# Fitting a minibinder to a universal stress protein

A surface that mixes hydrophobic side chains with charged ones poses a chemical problem: a binder must cover the oily parts without stranding polar groups away from water. The target here, a universal stress protein family protein from Verrucomicrobiota, presented such a mixture across its helices, strands and loops.

Target sequence, possibly a single domain: MGIEKQILVVVEADPSRSGRAAEGLRVAAGLSMHPEIRVTVVLARVAAQAWKKGAARCVDREVWDRALADLAENRVPLLEEEPCGGAWHGVIRFAD

Starting minibinder, 63 residues: SPLILTYAGTPYEIIRETVVRDVERALRESAARGEPTDDLRIVLEIVRKYFKNPGFPFDSPLQ

The predicted pose of the binder on its target:
């Protein structure tokens, strides 16, 4: 087993405006299933609000809810602010 | 150098294909620079499964 690859997935898109935010979480959930990838997720701005308050409107709610559940089950860190100085192998950003 | 992808303004229905193309392009560019590509090949494997299996990861765990 090699060194784990750290991928940051940043979800800034508004989940009430399109399915882009839910797709970002789904990509993160998929990556988190791989034993060589360590995923960290940032839910920023309106996406953080939707996460904390339970989104009243979400374009792809089923995907959003299932992705969040899978990320929690896989103990993927969910942050509200992008960490400074991280040594990421990749950053994938979903924004409006 | 790290993989950096940004998706803004794009209809989400084509994001899946765009993610695959962008990772493939990043892999080709890293190879052309003589950089290791093992990380990108792992990411590409996963995003390809994501595109081909619409229920992934929810219905088909990675094997």
């Amino acid at each position: 087993m090699g060194i784990e690859k750290q991928i940051l997935v940043v979800v800034e898109a508004d989940p009430s405006r399109s399915g882009r935010a839910a797709e970002g979480l789904r990509v993160a959930a998929g990556l988190s299933m791989h034993p060589e990838i360590r995923v960290t997720v940032v839910l920023a701005r309106v996406a953080a609000q939707a996460w904390k308050k339970g989104a009243a409107r979400c374009v792809d709610r089923e995907v959003w809810d299932r992705a969040l559940a899978d990320l929690a089950e896989n103990r993927v860190p969910l942050l509200e602010e992008e960490p400074c100085g991280g040594a990421w192998h990749g950053v994938i950003r979903f924004a409006d | 150098s790290p993989l950096i992808l940004t998706y803004a303004g794009t209809p989400y229905e084509i994001i899946r294909e765009t993610v695959v193309r962008d990772v493939e392009r990043a892999l080709r560019e890293s190879a052309a620079r003589g950089e290791p590509t093992d990380d990108l090949r792992i990411v590409l494997e996963i995003v390809r499964k994501y595109f081909k299996n619409p229920g992934f990861p929810f219905d088909s765990p990675l094997q």

All structures and binding effects described here were predicted by computation, and none is an experimental result. Each mutant was made from, and compared with, the best design so far, called the working design. Replacements always refer to the binder.

## 1. Y50→D and F56→T

With Y50→D in the second helix and F56→T in a loop, computed binding went down. Two aromatic side chains became small polar ones, but neither design could be placed reliably on the target, so no contact explained the decline.

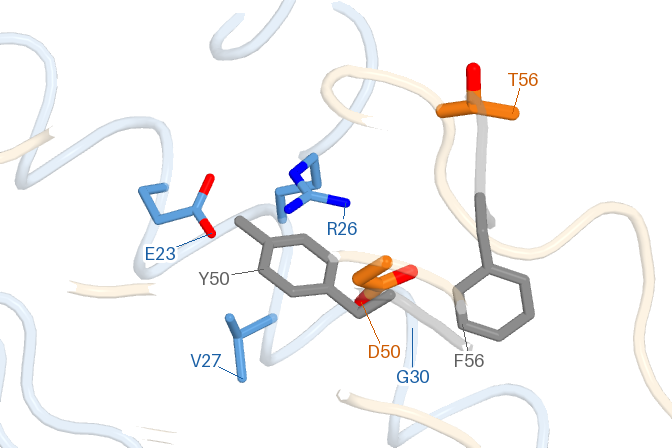
Y50→D and F56→T near target E23, R26, V27 and G30, with old side chains gray, new ones orange and target residues blue. Each close-up shows one of several predicted models, with close polar atoms joined by dashes; the text counts only contacts that most of the models share.

## 2. P2→N

The loop replacement P2→N left computed binding about the same. The binder's position remained uncertain with either proline or asparagine, and the starting sequence stayed the working design.

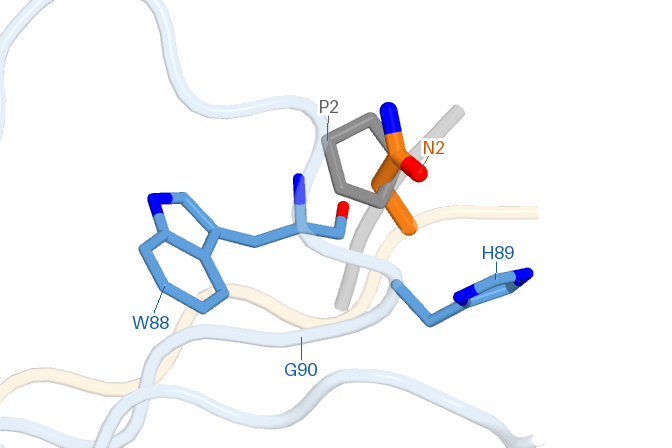
P2→N beside target W88, H89 and G90.

## 3. Y7→F

The mutant carrying Y7→F, in the first strand, was expected to be a weaker binder. Only a hydroxyl group was removed, but without a dependable model of either complex its role could not be assigned.

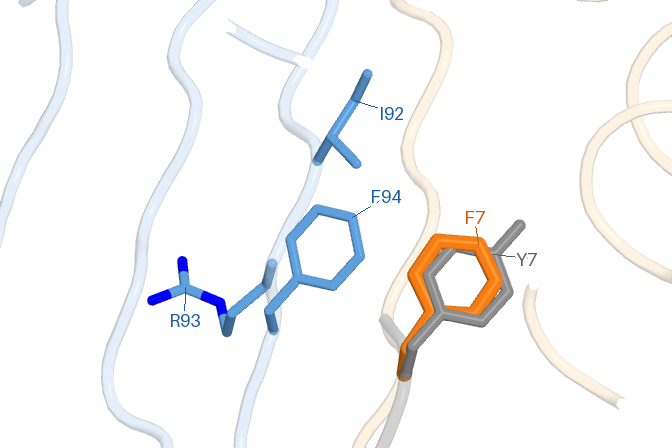
Y7→F with target I92, R93 and F94.

## 4. Y12→F and P57→A

Two loop replacements, Y12→F and P57→A, together lowered computed binding. One removed a hydroxyl and the other a backbone constraint. The arrangement of the complex was still unresolved, and neither could be blamed individually.

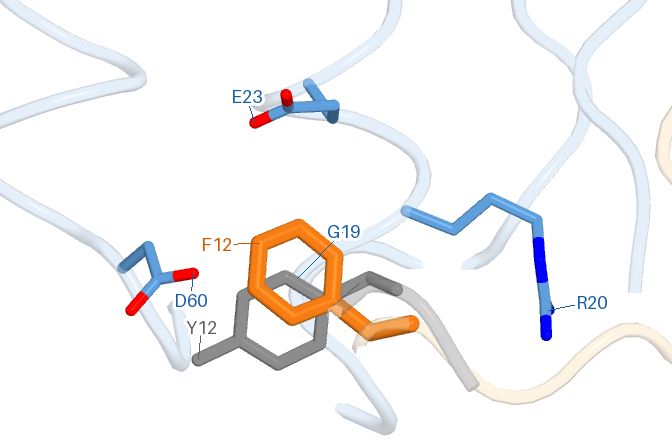
Y12→F near target G19, R20, E23 and D60.

## 5. Y50→V

When Y50→V was made in the second helix, computed binding went up sharply. The binder now had a well-defined position, with its V50 resting against target R26 and V27 and forming a backbone hydrogen bond to R26.

A compact hydrophobic side chain may have fitted against this target helix better than bulky tyrosine. That reading also suited the earlier decline with charged aspartate, although that mutant carried a second replacement. The V50 mutant became the working design.

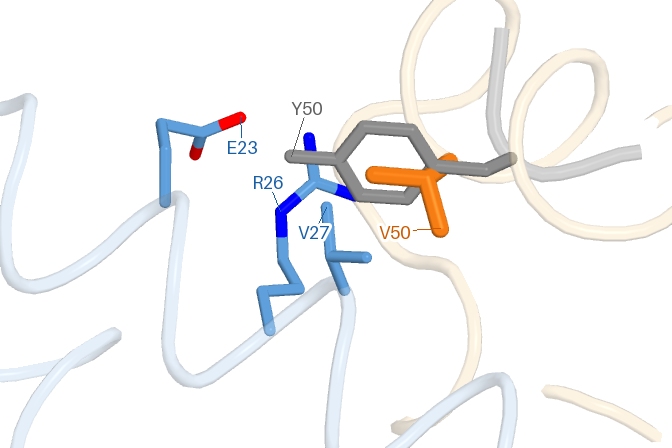
Y50→V beside target E23, R26 and V27.

## 6. F56→V

F56→V, in the loop after the second helix, sent computed binding far down. Binder F56 had made a backbone hydrogen bond to target R26, whereas the mutant had no reliable placement. Valine has the same backbone groups, so that bond alone did not explain the loss; its branching may have disfavored the loop's shape.

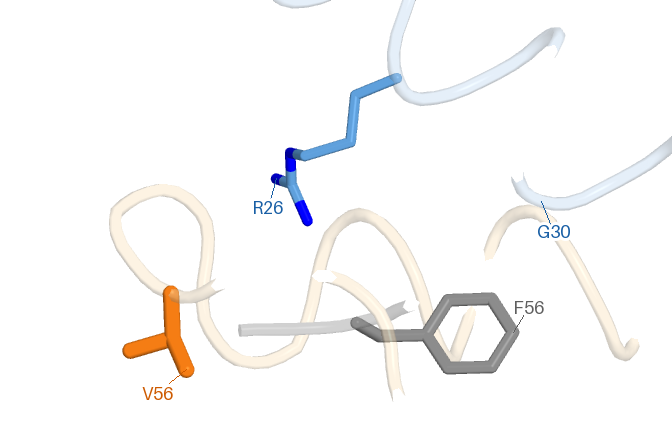
F56→V laid onto the earlier design's pose, with target R26 and G30.

## 7. I42→N and F58→E

Combining I42→N in the second helix with the loop replacement F58→E gave what was expected to be a much weaker binder. Binder I42 had touched target H34, E36 and I37. Binder F58 had nestled among target R26, V63, R66, A67 and D70, with a backbone hydrogen bond to R66.

The mutant no longer settled into a clear position. Losing hydrophobic surface was a plausible cause, though the two effects could not be separated.

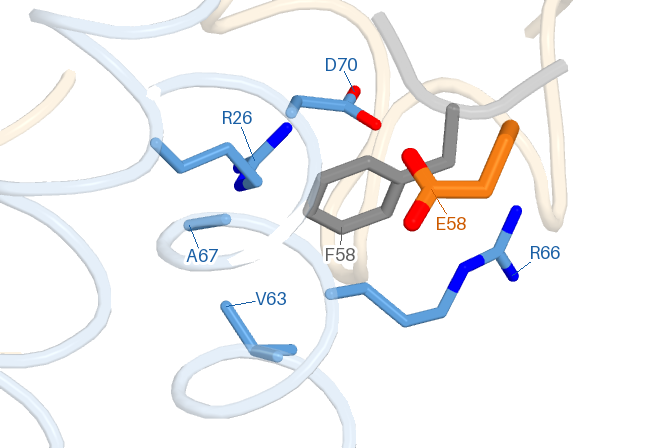
F58→E laid onto the earlier design's pose, among target R26, V63, R66, A67 and D70.

## 8. I4→L

After I4→L in the first strand, computed binding was essentially unchanged. Isoleucine had only grazed target V91, and leucine met it more fully. The closer contact brought no evident benefit, so the working design kept I4.

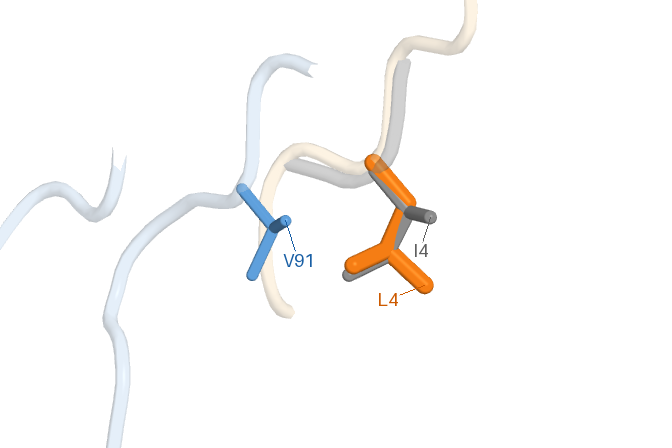
I4→L next to target V91.

## 9. P57→N and Q63→W

The loop replacements P57→N and Q63→W drove computed binding steeply down. Binder P57 had lain against target A29 and G30, while binder Q63 had no consistent partner. The mutant could not be positioned with confidence. Proline's rigid ring may have suited those small target residues, but the added tryptophan could also have been responsible.

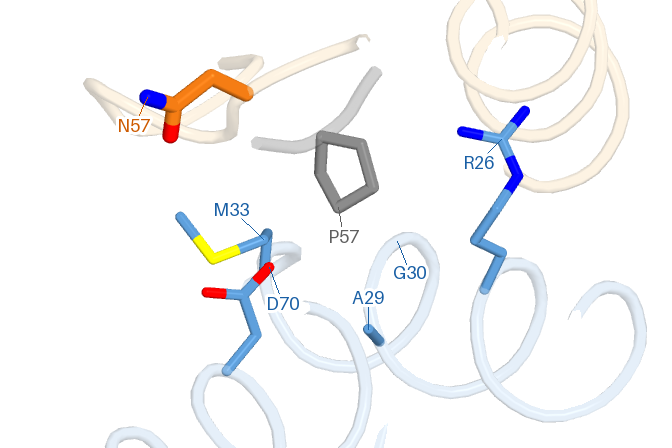
P57→N near target R26, A29, G30, M33 and D70.

## 10. Y7→L

With Y7→L in the first strand, the design was expected to be a weaker binder. Leucine preserved the backbone hydrogen bonds to target R93 and A95 and the contact with target F94, but no longer reached target I92. Binder I42 also lost target E36, and binder V43 lost target L31. The strand pairing survived, suggesting that the cost lay in side-chain fit.

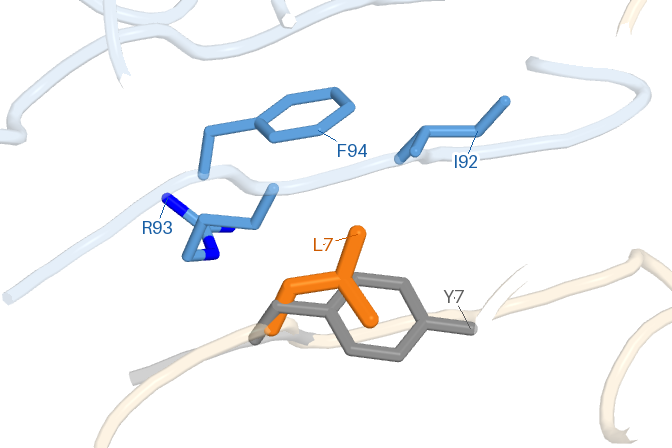
Y7→L against target I92, R93 and F94.

## 11. L3→E

L3→E, in the same strand, brought computed binding down. Leucine's backbone had hydrogen-bonded to the backbone of target H89 and V91, whereas glutamate merely brushed those residues and G90. Binder T6 also lost target R93.

New contacts from binder V19 to target F94 and from binder V43 to target I7 did not compensate. The charged side chain may have loosened this end of the strand pairing.

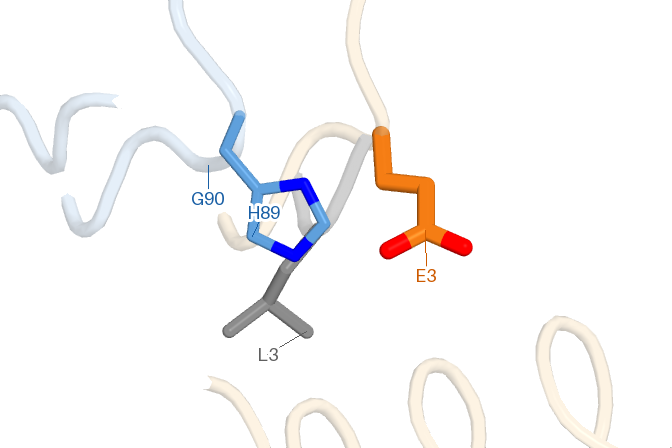
L3→E beside target H89 and G90.

## 12. F56→D and D59→E

The mutant with loop replacements F56→D and D59→E was expected to be a far weaker binder. Position 56 exchanged its backbone hydrogen bond to target R26 for a salt bridge with target R66, while position 59 lost its own bridge to R66 and scarcely reached it.

Binder P57 left target A29 and G30, and binder F58 left target V63. Binder V19 gained target F94, and binder R16 gained a salt bridge with target E23 but approached the like-charged target R26. The new ion pairs apparently could not repay the disturbed loop packing.

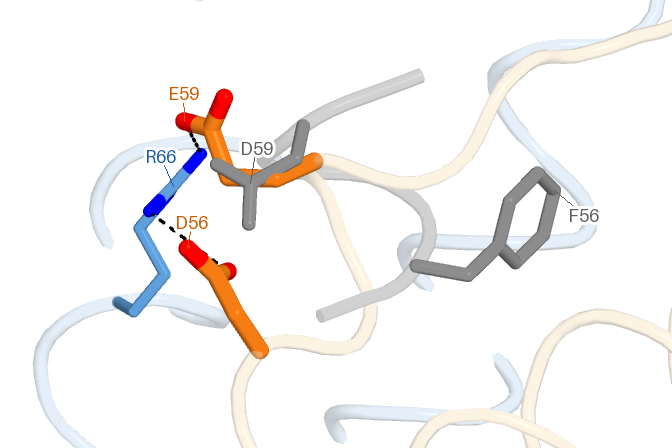
F56→D and D59→E near target R66, with the old binder laid onto the new pose.

## 13. Y7→F

Y7→F was tried again, now alongside binder V50, and computed binding fell. Phenylalanine retained tyrosine's contacts with target I92 and F94 and its backbone bonds to target R93 and A95. Only a contact elsewhere, between binder V43 and target L31, disappeared. The local contacts did not explain why the hydroxyl mattered.

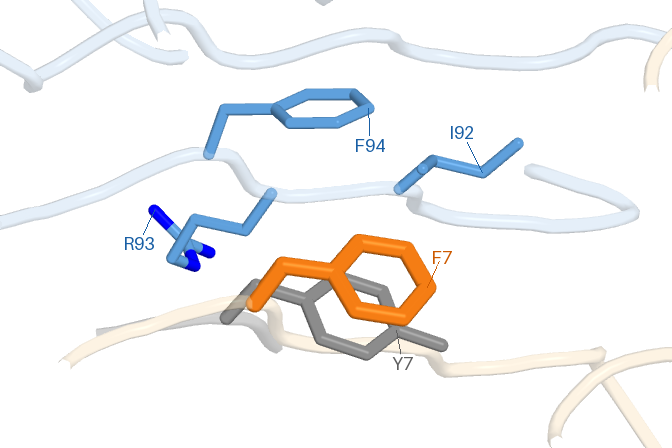
Y7→F alongside target I92, R93 and F94.

## 14. Y7→W and V47→I

Pairing Y7→W in the first strand with V47→I in the second helix raised computed binding greatly. Tryptophan kept the backbone bonds and the contact with target F94 but gave up target I92. The new binder I47 covered I92, whereas valine had only skimmed target V27.

Binder G9 gained a backbone bond to target A95, binder Y12 shifted from target E23 to S18, and binder V43 reached target I7. Binder I15 lost target R20, and binder I42 lost target E36. The larger side chains may have shared the hydrophobic surface more effectively, but neither could be credited alone. Both entered the working design.

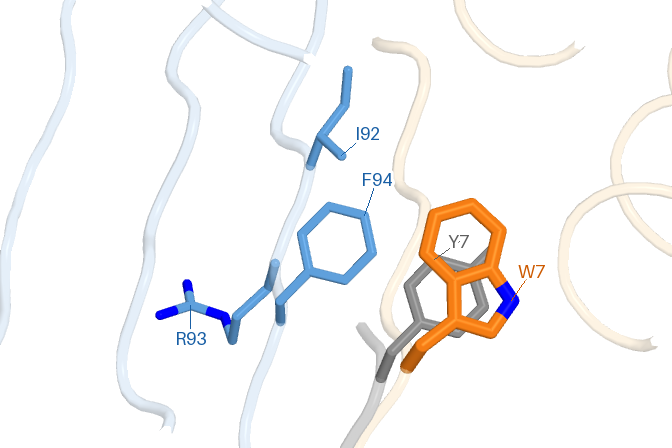
Y7→W with target I92, R93 and F94.

## 15. F51→L

Following F51→L in the second helix, computed binding dropped a long way. Phenylalanine had spanned target E23, V27 and F94, while leucine made only glancing contact with target E23, R26 and V27.

Binder W7 gained target I92 and binder I47 gained target L31, but binder I4, G9 and F56 lost their respective contacts with target V91, A95 and G30. The ring probably supplied the reach needed to bridge the target's helix and strand.

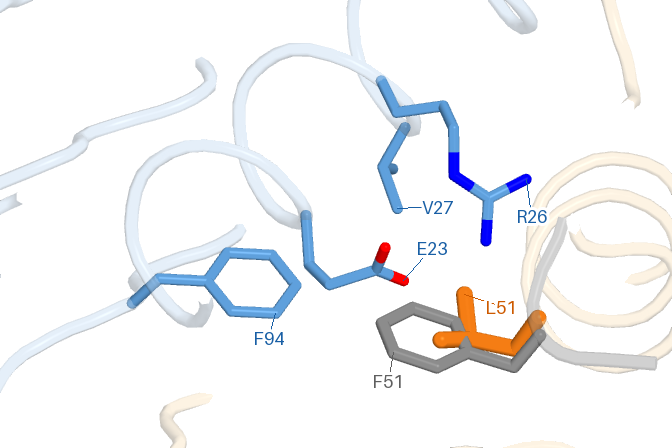
F51→L among target E23, R26, V27 and F94.

## 16. T6→W and L40→M

T6→W in the first strand and L40→M in the second helix were expected to make a much weaker binder. Binder T6 had leaned on target R93, and binder L40 on target K5 and H89. No trustworthy arrangement emerged for the mutant. Tryptophan may have crowded the paired strands, although methionine's share was unknown.

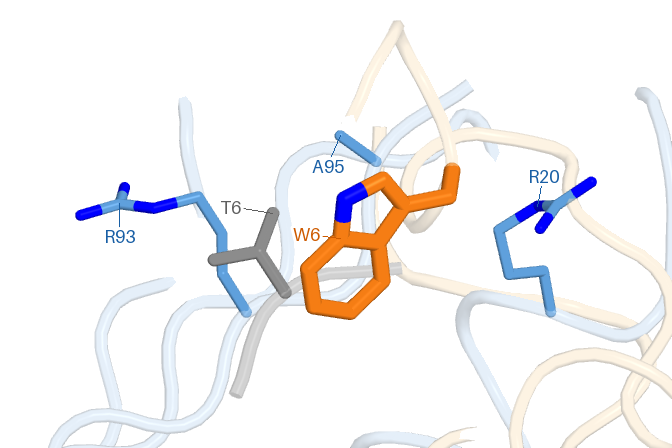
T6→W laid onto the earlier design's pose, near target R20, R93 and A95.

## 17. I46→V and F51→L

With I46→V and F51→L, both in the second helix, computed binding went down. Position 46 kept target L31 and H34 but lost G30, and position 51 kept target E23 and V27 but lost F94. Among other shifts, binder G9 again lost its bond to target A95.

Both L51 mutants thus pointed to a need for the ring's reach. The contacts did not clearly explain why this decline was milder.

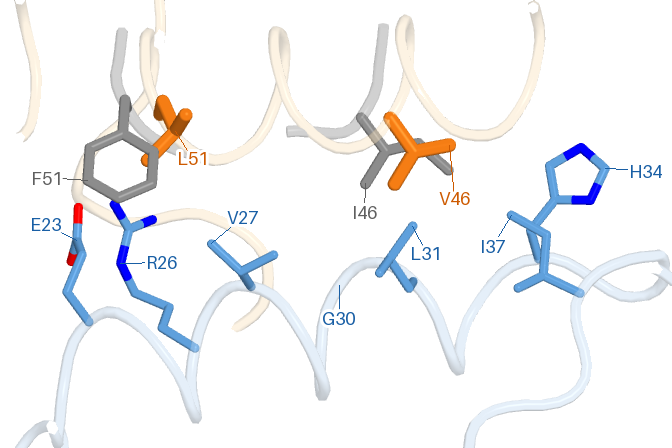
I46→V and F51→L with target E23, R26, V27, G30, L31, H34 and I37.

## The resulting design and the target's preferences

Mutant 14 was the best overall. It carried Y7→W, V47→I and Y50→V, had a confidently modelled interface, and was expected to be a far stronger binder than the start.

Final sequence: SPLILTWAGTPYEIIRETVVRDVERALRESAARGEPTDDLRIVLEIIRKVFKNPGFPFDSPLQ

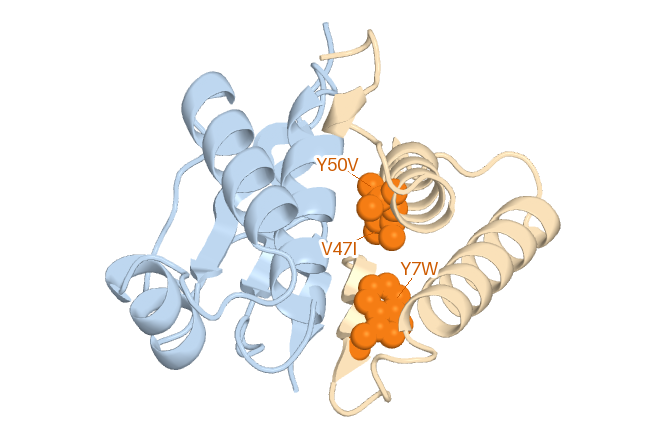
The whole final complex, with the target pale blue, the binder pale orange and side chains differing from the start as orange spheres.

The predictions favored backbone pairing from binder L3, L5, W7 and G9 to the target stretch from H89 to D96. Binder position 4 accepted isoleucine or leucine. At position 7, tyrosine outperformed phenylalanine and leucine, and tryptophan did well in combination with I47.

On the binder's second helix, they favored hydrophobic side chains of particular sizes: compact V50 against target R26 and V27, I47 against target I92, and aromatic F51 between target V27 and F94. Binder I42, V43 and I46 covered the patch around target L31 and H34. In the following loop, they favored keeping the rings of binder F56, P57 and F58 around target R26, G30 and R66.

The changes to avoid, by these predictions, were glutamate at binder position 3 and smaller side chains at 51 or 56. Less certainly, because they came in paired replacements, so were added bulk at 6 and polar residues at 42, 57 or 58.